Side-chain changes in an antibody Fv against a Flavobacterium YopX domain protein

The target is a YopX domain-containing protein from Flavobacterium, possibly just one domain of it. Its site combines strands bearing hydrophobic side chains with a loop rich in acidic ones.

Target sequence: MSKSFTSKRKFRVWIYTPSHKTLIIRSEKQYHDVDYYVAKYDDPEITIDLEFTGVNFISVPEYFNEITIKKIGDKFIFNDNENWFVEAFSCVVGKSNWNYNQDVFSGLKYNDSIVIK

Starting antibody Fv: VH: QVQLQQSGPRLVRPSQTLSLTCAISGDSATSSFIYWSWIRQSPSRGLEWLGRTQFGFPDRNYYAVSVKSRITVNPDTSRNQFTLQLNSVTPEDTALYYCARSDSEDPDSYDFAYWGQGTLVTVSS VL: QSALTQPASVSGSPGQSITISCTGTSSDIGGYDSVSWYQQHPDKAPKVLLYDVSKRPSGVSSRFSGSKSGNTASLTISGLQAEDQADYHCSSRAGARGWVFGGGTKLTVL

Backbone model:
């Protein structure tokens, strides 16, 4: 069956493109050249994108202090909260070195990805 | 269940390279969302984290300051394993070496939930 | 010297409670909620008892509990049993780059 995805990173709604019915919720990133101690997770310089395609309904806050995502039926439920979900065909978790101006719409590919099924 | 099986020589001469392998079974090890570490244990220093790697994202290897000039940890996706190489060993590198998994991107995420069986490596002439 | 300080040994009698301390700095225990505790029996690999300061993995007895105040974390074992006799280690994240461990504590059950 599908795996859940959990992250201690902070996430924000980053972009929704109606032409592709694609929603991206992106993790906040620490600058790699700052020598101070603020992150409580591995690889604070990496970007994690939650890429939902075939989006039919969005019911989420714009900001998450942490996440857990599970697919139940056609809904991707956040943080075990039935009121926080995205209804979509698929969700891909993409890992990259991207900066805030880079995304899949620029023709770039994730360094690695998993599908939440 | 994830299982970690270690292999490698148990006796290494001073100034040579210590080389160990950790084979992963019971799950796919190709995800860069999982971190794989080497940890050693000696009576004088206790447990000591040496370094980590991840598959699919190799530029993110991190090593303990105490060994970073001598250590390489390499993933091998095709064999579902990762290795430790520690160069220029001295008798002070004699220890029980463990490979271990940490997972910061899972609902039951906790550091070092899975350990290999341990390999006692002696560095002496 | 280990980066985190633990007592070298502690002892207790069956049924009693004991506490093992683990002291670090603001760069590890003080700055992260990532303290883990491991039980290690002779000739065995460490086994996780607690993570993220106080959380227990599935299958770990509720007799094990953890807490943290400032730069010091604590493992408490209540209802001490003979099989609790083992070495106990603490660990913490140390920045984004690694982990540090305590020197270990030998628990003797009398």
């Amino acid at each position: 069956m599908s795996k859940s995805f959990t992250s201690k990173r902070k996430f924000r709604v980053w972009i929704y493109t109606p032409s592709h019915k694609t929603l991206i919720i992106r993790s906040e990133k620490q600058y790699h050249d700052v020598d101070y101690y603020v992150a409580k997770y591995d690889d604070p310089e990496i970007t994690i994108d939650l890429e939902f395609t075939g989006v039919n309904f969005i019911s989420v806050p714009e900001y998450f202090n942490e996440i857990t995502i599970k697919k139940i039926g056609d809904k991707f439920i956040f943080n075990d909260n039935e009121n926080w979900f995205v209804e979509a065909f698929s969700c891909v978790v993409g890992k990259s070195n991207w900066n805030y101006n880079q995304d899949v719409f620029s023709g770039l590919k994730y360094n690695d990805s998993i599908v939440i099924k | 269940q994830v299982q970690l099986q270690q292999s490698g020589p148990r006796l290494v001469r001073p100034s040579q390279t210590l080389s160990l392998t950790c084979a992963i079974s019971g799950d796919s090890a190709t995800s860069s969302f999982i971190y794989w570490s080497w940890i050693r244990q000696s009576p004088s220093r206790g447990l000591e984290w040496l370094g980590r790697t991840q598959f699919g994202f190799p530029d993110r290897n991190y090593y303990a300051v105490s060994v970073k000039s001598r250590i390489t940890v390499n993933p091998d996706t095709s064999r579902n394993q990762f290795t430790l190489q520690l160069n220029s060993v001295t008798p002070e590198d004699t220890a029980l070496y463990y490979c271990a998994r940490s997972d910061s991107e899972d609902p039951d995420s906790y550091d070092f939930a899975y350990w290999g069986q341990g390999t006692l490596v002696t560095v002496s002439s | 010297q280990s980066a985190l300080t633990q007592p070298a040994s502690v002892s207790g009698s069956p049924g009693q409670s004991i506490t093992i301390s683990c002291t670090g700095t603001s760069s590890d225990i003080g700055g992260y909620d990532s303290v883990s505790w491991y039980q290690q029996h002779p000739d065995k690999a460490p086994k996780v008892l607690l993570y993220d300061v106080s959380k227990r993995p599935s299958g770990v007895s509720s007799r094990f509990s953890g807490s943290k105040s400032g730069n010091t974390a604590s493992l408490t074992i209540s209802g001490l049993q003979a099989e609790d006799q083992a070495d106990y280690h603490c660990s913490s994240r140390a920045g984004a780059r690694g982990w540090v461990f305590g020197g270990g504590t030998k628990l003797t059950v009398l």

All structures and binding outcomes here are predictions from modeled complexes, not measurements. Numbering is sequential along each chain. Binder residues are marked heavy or light, and all others belong to the target.

At the start, heavy Phe33 lies against the strands around Phe5, Val93 and Ile114, while heavy Arg52, heavy Arg60 and light Arg93 face the acidic loop containing Asp42, Asp43 and Glu45. Each mutant is made from, and compared with, the best design so far, called the working design.

The first mutant is heavy F57L, replacing a ring that rests on Ile46 and Asn111. For this change, the model expects binding to fall. The mutant cannot be placed reliably, but leucine probably lacks the broad, flat face this surface suits.

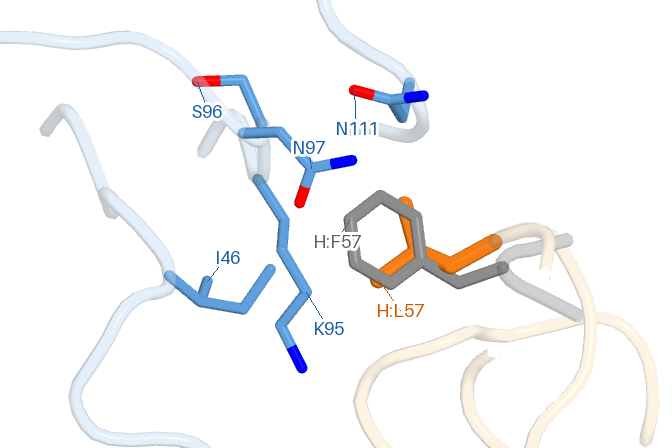
Heavy F57L, with the old side chain gray, the new one orange, and target residues including Ile46 and Asn111 blue. The close-ups each come from a single predicted structure, whose polar contacts are dashed; some don't hold up in repeat predictions, and the text doesn't count them.

Next comes heavy E105Y with light G31S/A96P. Heavy Glu105 touches Phe5, hydrogen-bonds to Ser7 and pairs with Arg9; light Gly31 grazes Lys40, and light Ala96 meets Pro44. Assuming the binder acquires these changes, the complex is predicted to be more stable, and this becomes the working design. The binder shifts, setting heavy Tyr105 against Lys3 and Ile114 and giving heavy Phe57 a backbone hydrogen bond to Lys95. Neither new light residue holds a steady contact. Aromatic packing may help, but no single change can take the credit.

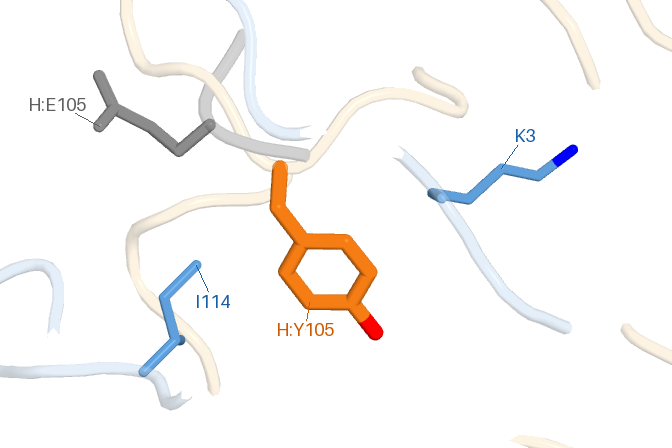
Heavy E105Y near target Lys3 and Ile114, with the old binder laid onto the new pose.

Heavy F33I alters a ring nestled among Phe5, Val93, Lys95 and Asp112 through Ile114. What it does to predicted binding is weaken it greatly. No dependable pose emerges; isoleucine is also hydrophobic, so the missing ingredient is probably the ring's size and shape.

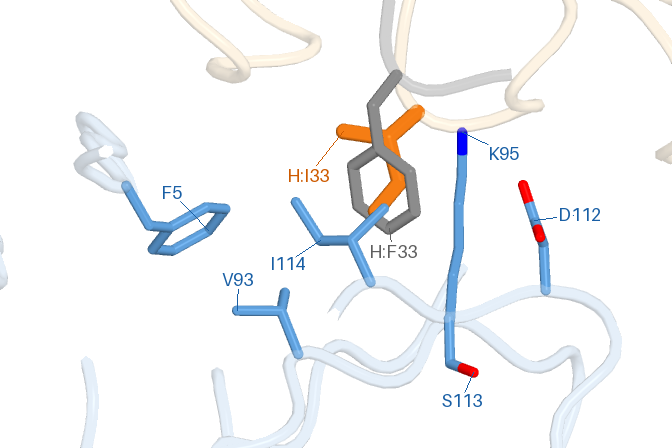
Heavy F33I among target residues including Phe5, Val93 and Ile114.

In heavy P58A/Y105H, the old proline touches Asp43, and the tyrosine Lys3 and Ile114. The pair is likely a major setback. The pose is uncertain, and a looser loop, a smaller and more polar ring, or both could be responsible.

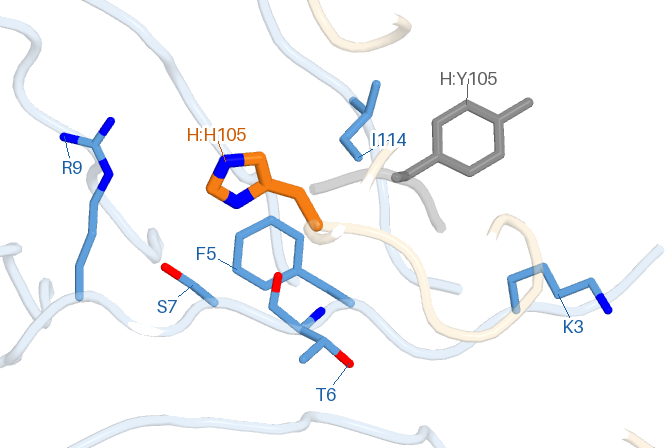
Heavy Y105H laid onto the earlier pose, near target Lys3, Phe5 and Ile114.

Heavy F57L/D106N/P107R spans two loops. Heavy Phe57 now covers Ile46, Lys95 through Asn97, and Asn111, while heavy Asp106 meets Thr6 and heavy Pro107 meets Phe5. For this combination, the model expects binding to fall sharply, and it finds no convincing placement. Leucine was already unfavorable alone, so the cost of the other changes is unknown.

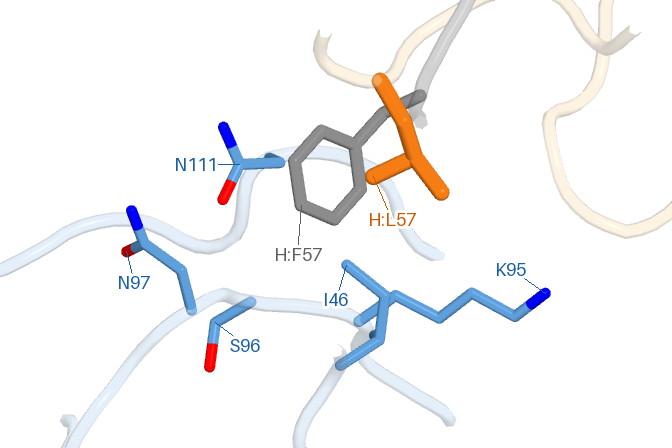
Heavy F57L beside target Ile46, Lys95, Ser96, Asn97 and Asn111.

Heavy F57E puts a carboxylate where that same ring lies across Ile46 and Lys95. With this change, the complex is expected to be far less stable. Its geometry is unresolved, but the nearby lysine apparently cannot compensate for lost packing and the cost of burying a charge.

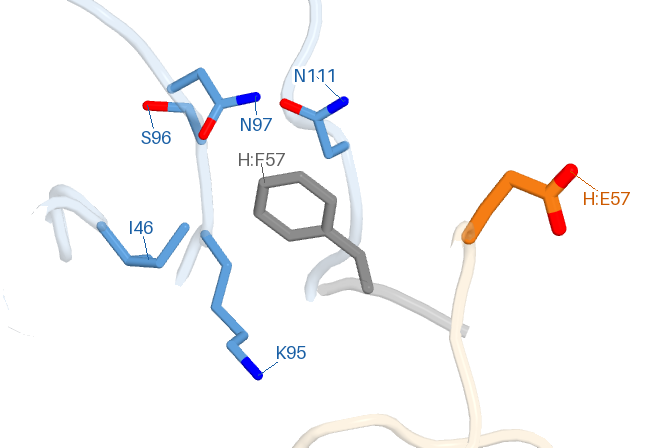
Heavy F57E laid onto the earlier pose, near target Ile46, Lys95 and Asn111.

Heavy Q54S/R60N shortens a glutamine that brushes Asp43 and Lys95 and an arginine that forms salt bridges with Asp43 and Glu45. It is likely an improvement, and both changes carry forward. Heavy Ser54 has no lasting contact, and heavy Asn60 only skims Asp43. The contacts do not explain the gain, though salt bridges can cost more in lost hydration and mobility than they return.

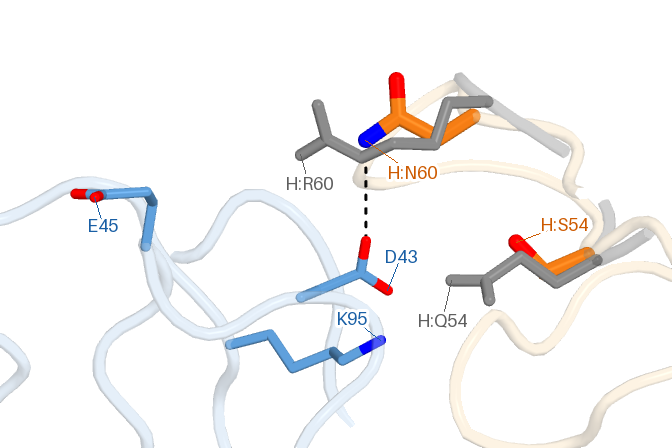
Heavy Q54S/R60N near target Asp43, Glu45 and Lys95.

Another mutant joins heavy F57L/Y105E to light S34V. The heavy rings sit on the Ile46 and Ile114 patches respectively, and light Ser34 just reaches Lys8. What these changes do to modeled binding is weaken it severely. No clear pose results, and losing both aromatic contacts is a plausible cause, although the valine is not tested separately.

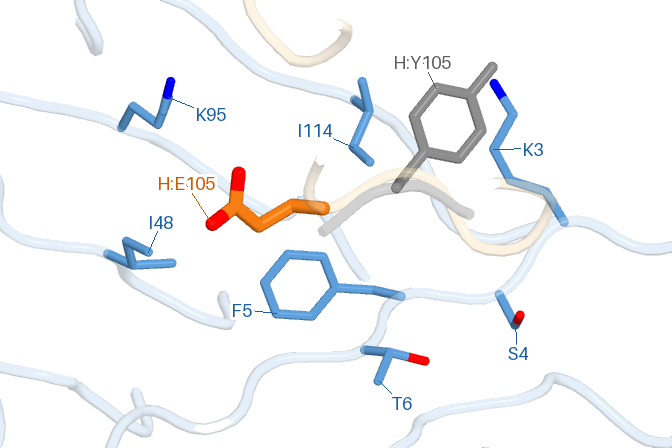
Heavy Y105E laid onto the earlier pose, near target Lys3, Phe5 and Ile114.

Heavy N60V/P107G comes with light D33E. Heavy Asn60 grazes Asp43, heavy Pro107 leans on Phe5, and light Asp33 makes a backbone hydrogen bond to Lys8. Here the model expects binding to drop steeply. In the shifted pose, heavy Gly107 only brushes Lys8, Lys40 and Tyr41, and the other new residues make no steady contact. Heavy Asp106 gains a salt bridge to Arg9, while light Asp52 loses its own to Lys8. Added loop flexibility from glycine may contribute.

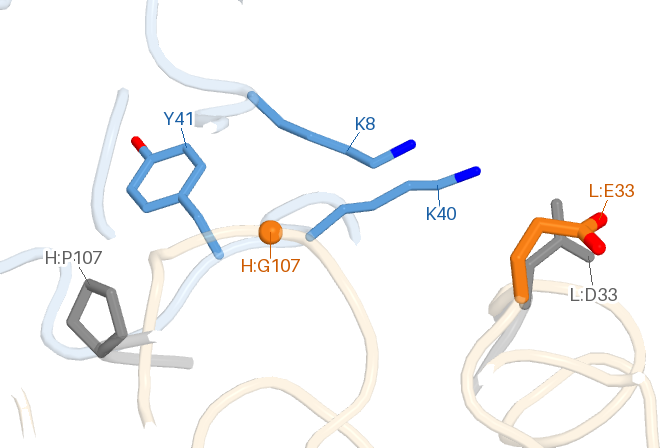
Heavy P107G and light D33E near target Lys8, Lys40 and Tyr41, with the old binder laid onto the new pose.

Heavy P58E/D108A is paired with light P96A. Heavy Pro58 contacts Asp43 and Ile46; heavy Asp108 pairs with Arg9, touches Tyr41 and bonds to the Asp42 backbone; light Pro96 meets Ala39. Given these changes, the computed complex is much less stable, with no settled arrangement. Repulsion from Asp43, lost polar bonds and looser loops are all possible reasons.

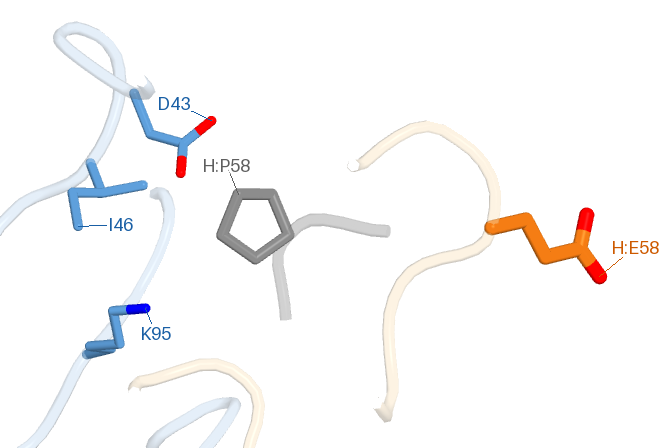
Heavy P58E laid onto the earlier pose, near target Asp43, Ile46 and Lys95.

Heavy N60R returns arginine to a position where asparagine hardly reaches Asp43. It is likely a setback. The salt bridges to Asp43 and Glu45 reappear, but heavy Arg52 loses its bridge to Asp43, suggesting that the arginines compete. This mutant isolates the preference for asparagine over arginine.

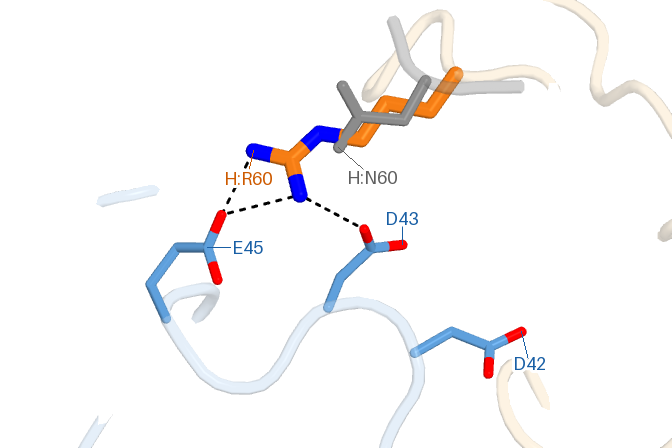
Heavy N60R facing target Asp42, Asp43 and Glu45.

In heavy T30I/F57N/Y110L, the threonine has no regular partner, the phenylalanine covers the Ile46 patch, and the tyrosine touches and hydrogen-bonds to Asp42. Their predicted effect is to weaken binding greatly. New contacts cannot be assigned, but the result fits the earlier losses at heavy position 57, and leucine cannot supply tyrosine's hydroxyl.

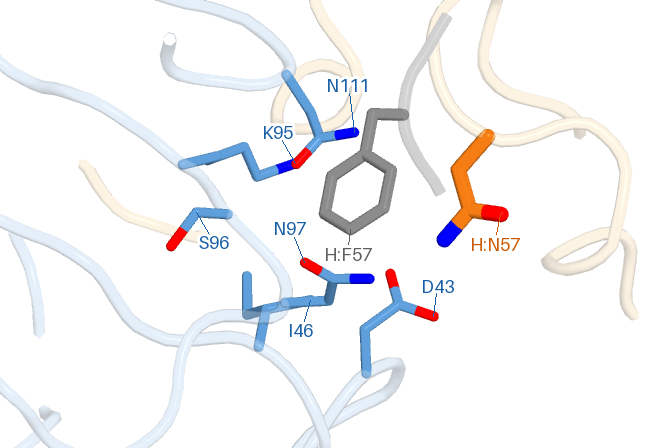
Heavy F57N laid onto the earlier pose, near target Ile46, Lys95 and Asn111.

Heavy Y105D changes only the ring lying against Lys3 and Ile114. For this mutant, the model expects a large fall in binding. Although no trustworthy pose is available, a short, charged side chain seems a poor substitute for a ring beside isoleucine.

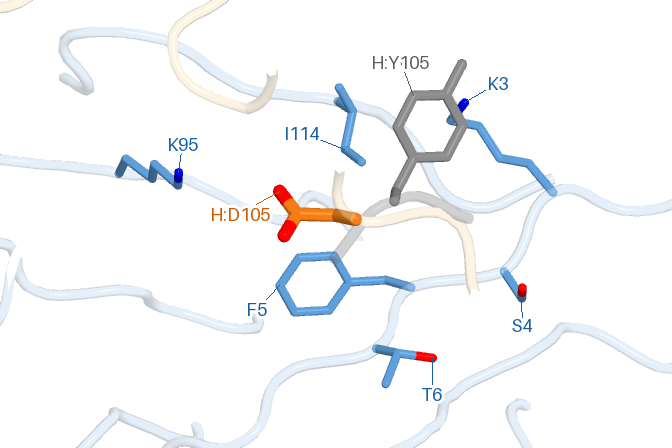
Heavy Y105D near target Lys3, Phe5 and Ile114.

Heavy P58M replaces the proline resting on Asp43 and Ile46. Assuming the binder takes this change, the complex is predicted to be far less stable. Methionine still reaches Ile46, but the binder moves and, despite gains elsewhere, heavy Phe57 loses Ile46 and Ser96. Proline probably shapes the loop that presents its neighbor's ring.

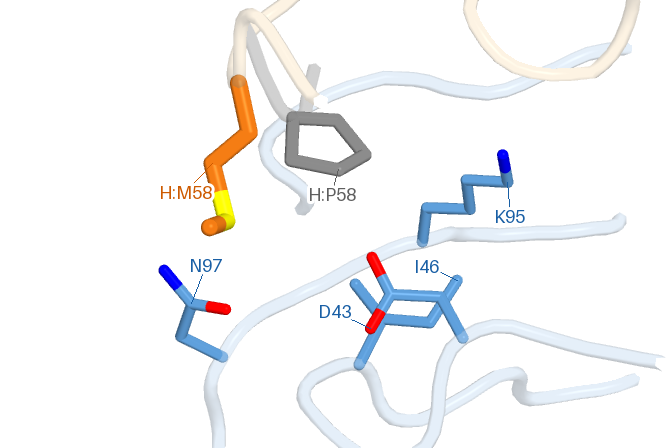
Heavy P58M near target Asp43, Ile46, Lys95 and Asn97.

Heavy D103S removes a charge that has no steady contact with the target. It is likely an improvement and joins the working design. Serine makes no lasting contact either, but the pose shifts: heavy Phe33 gains Ile48, heavy Tyr105 gains Phe5, and light Ser31 forms a backbone hydrogen bond to Lys40. Heavy Phe33 leaves Ser113, and heavy Pro58 leaves Asp43 and Ile46. The benefit appears indirect, perhaps through loop shape or reduced negative charge.

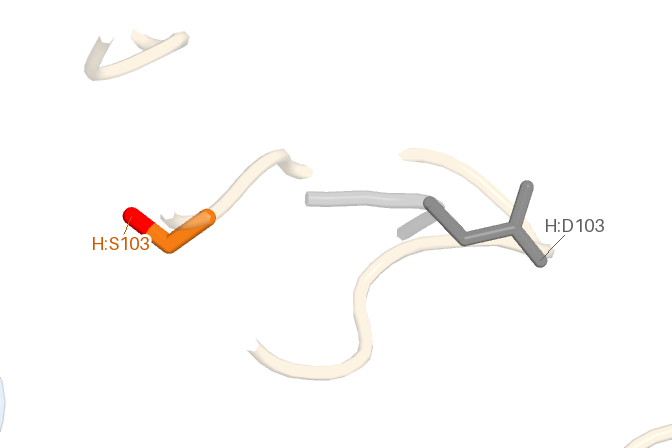
Heavy D103S, with the old binder laid onto the new pose and no target residue close enough to draw.

Heavy S32T/S54V with light G95A adds a little bulk at each position. Heavy Ser32 hydrogen-bonds to Lys95 and Asp112, heavy Ser54 has no stable partner, and light Gly95 grazes Lys40. What the set does to predicted binding is weaken it sharply. Threonine keeps serine's contacts, valine makes none reliably, and alanine skims Ala39. The binder shifts, however, separating heavy Phe33 from Ile48 and breaking the bonds from light Ser31 and light Tyr32 to Lys40. Crowding within the loops is a possible cause.

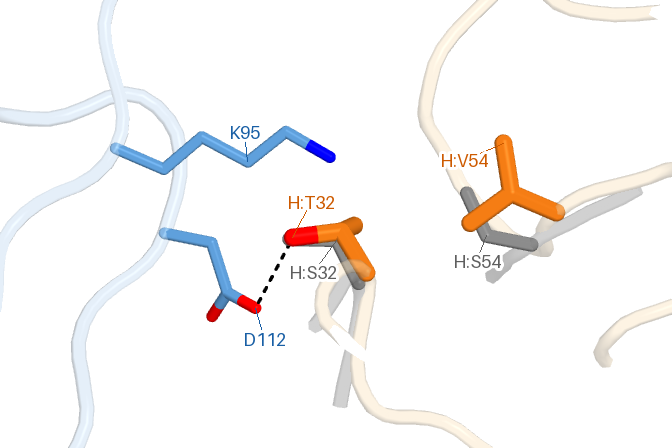
Heavy S32T/S54V near target Lys95 and Asp112.

The best design overall carries heavy Q54S/R60N/D103S/E105Y and light G31S/A96P. It is predicted to bind far better than the start, with a confidently modeled interface.

Final sequence: VH: QVQLQQSGPRLVRPSQTLSLTCAISGDSATSSFIYWSWIRQSPSRGLEWLGRTSFGFPDNNYYAVSVKSRITVNPDTSRNQFTLQLNSVTPEDTALYYCARSSSYDPDSYDFAYWGQGTLVTVSS VL: QSALTQPASVSGSPGQSITISCTGTSSDIGSYDSVSWYQQHPDKAPKVLLYDVSKRPSGVSSRFSGSKSGNTASLTISGLQAEDQADYHCSSRAGPRGWVFGGGTKLTVL

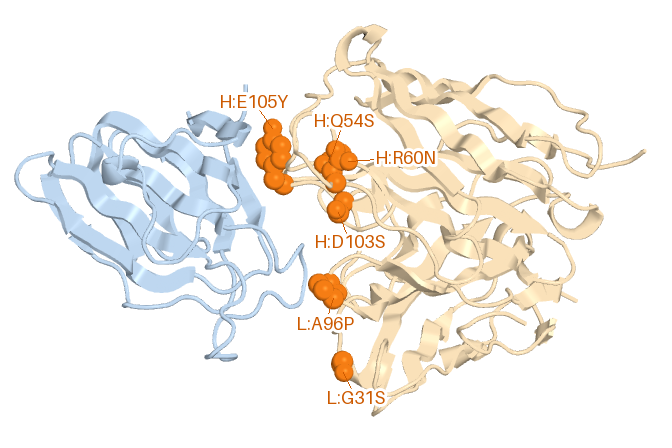
The final complex, with the target pale blue, the binder pale orange, and side chains that differ from the start as orange spheres.

Against this target, the predictions favor aromatic rings on the hydrophobic patches: heavy Phe33 on Phe5, Ile48, Val93 and Ile114, heavy Phe57 on Ile46 and neighboring Lys95 and Asn111, and heavy Tyr105 on Phe5 and Ile114. In support, they favor proline at heavy 58, asparagine over arginine at heavy 60, and serine over aspartate at heavy 103. Polar contacts surround the rings, although none is tested alone: heavy Ser32 with Lys95 and Asp112, light Ser31 and light Tyr32 with Lys40, light Asp52 with Lys8, and light Arg97 with Asp43. The predictions argue against trading the rings for smaller or acidic side chains, loosening the loop at heavy 58, or adding arginine simply because the target offers an acid nearby.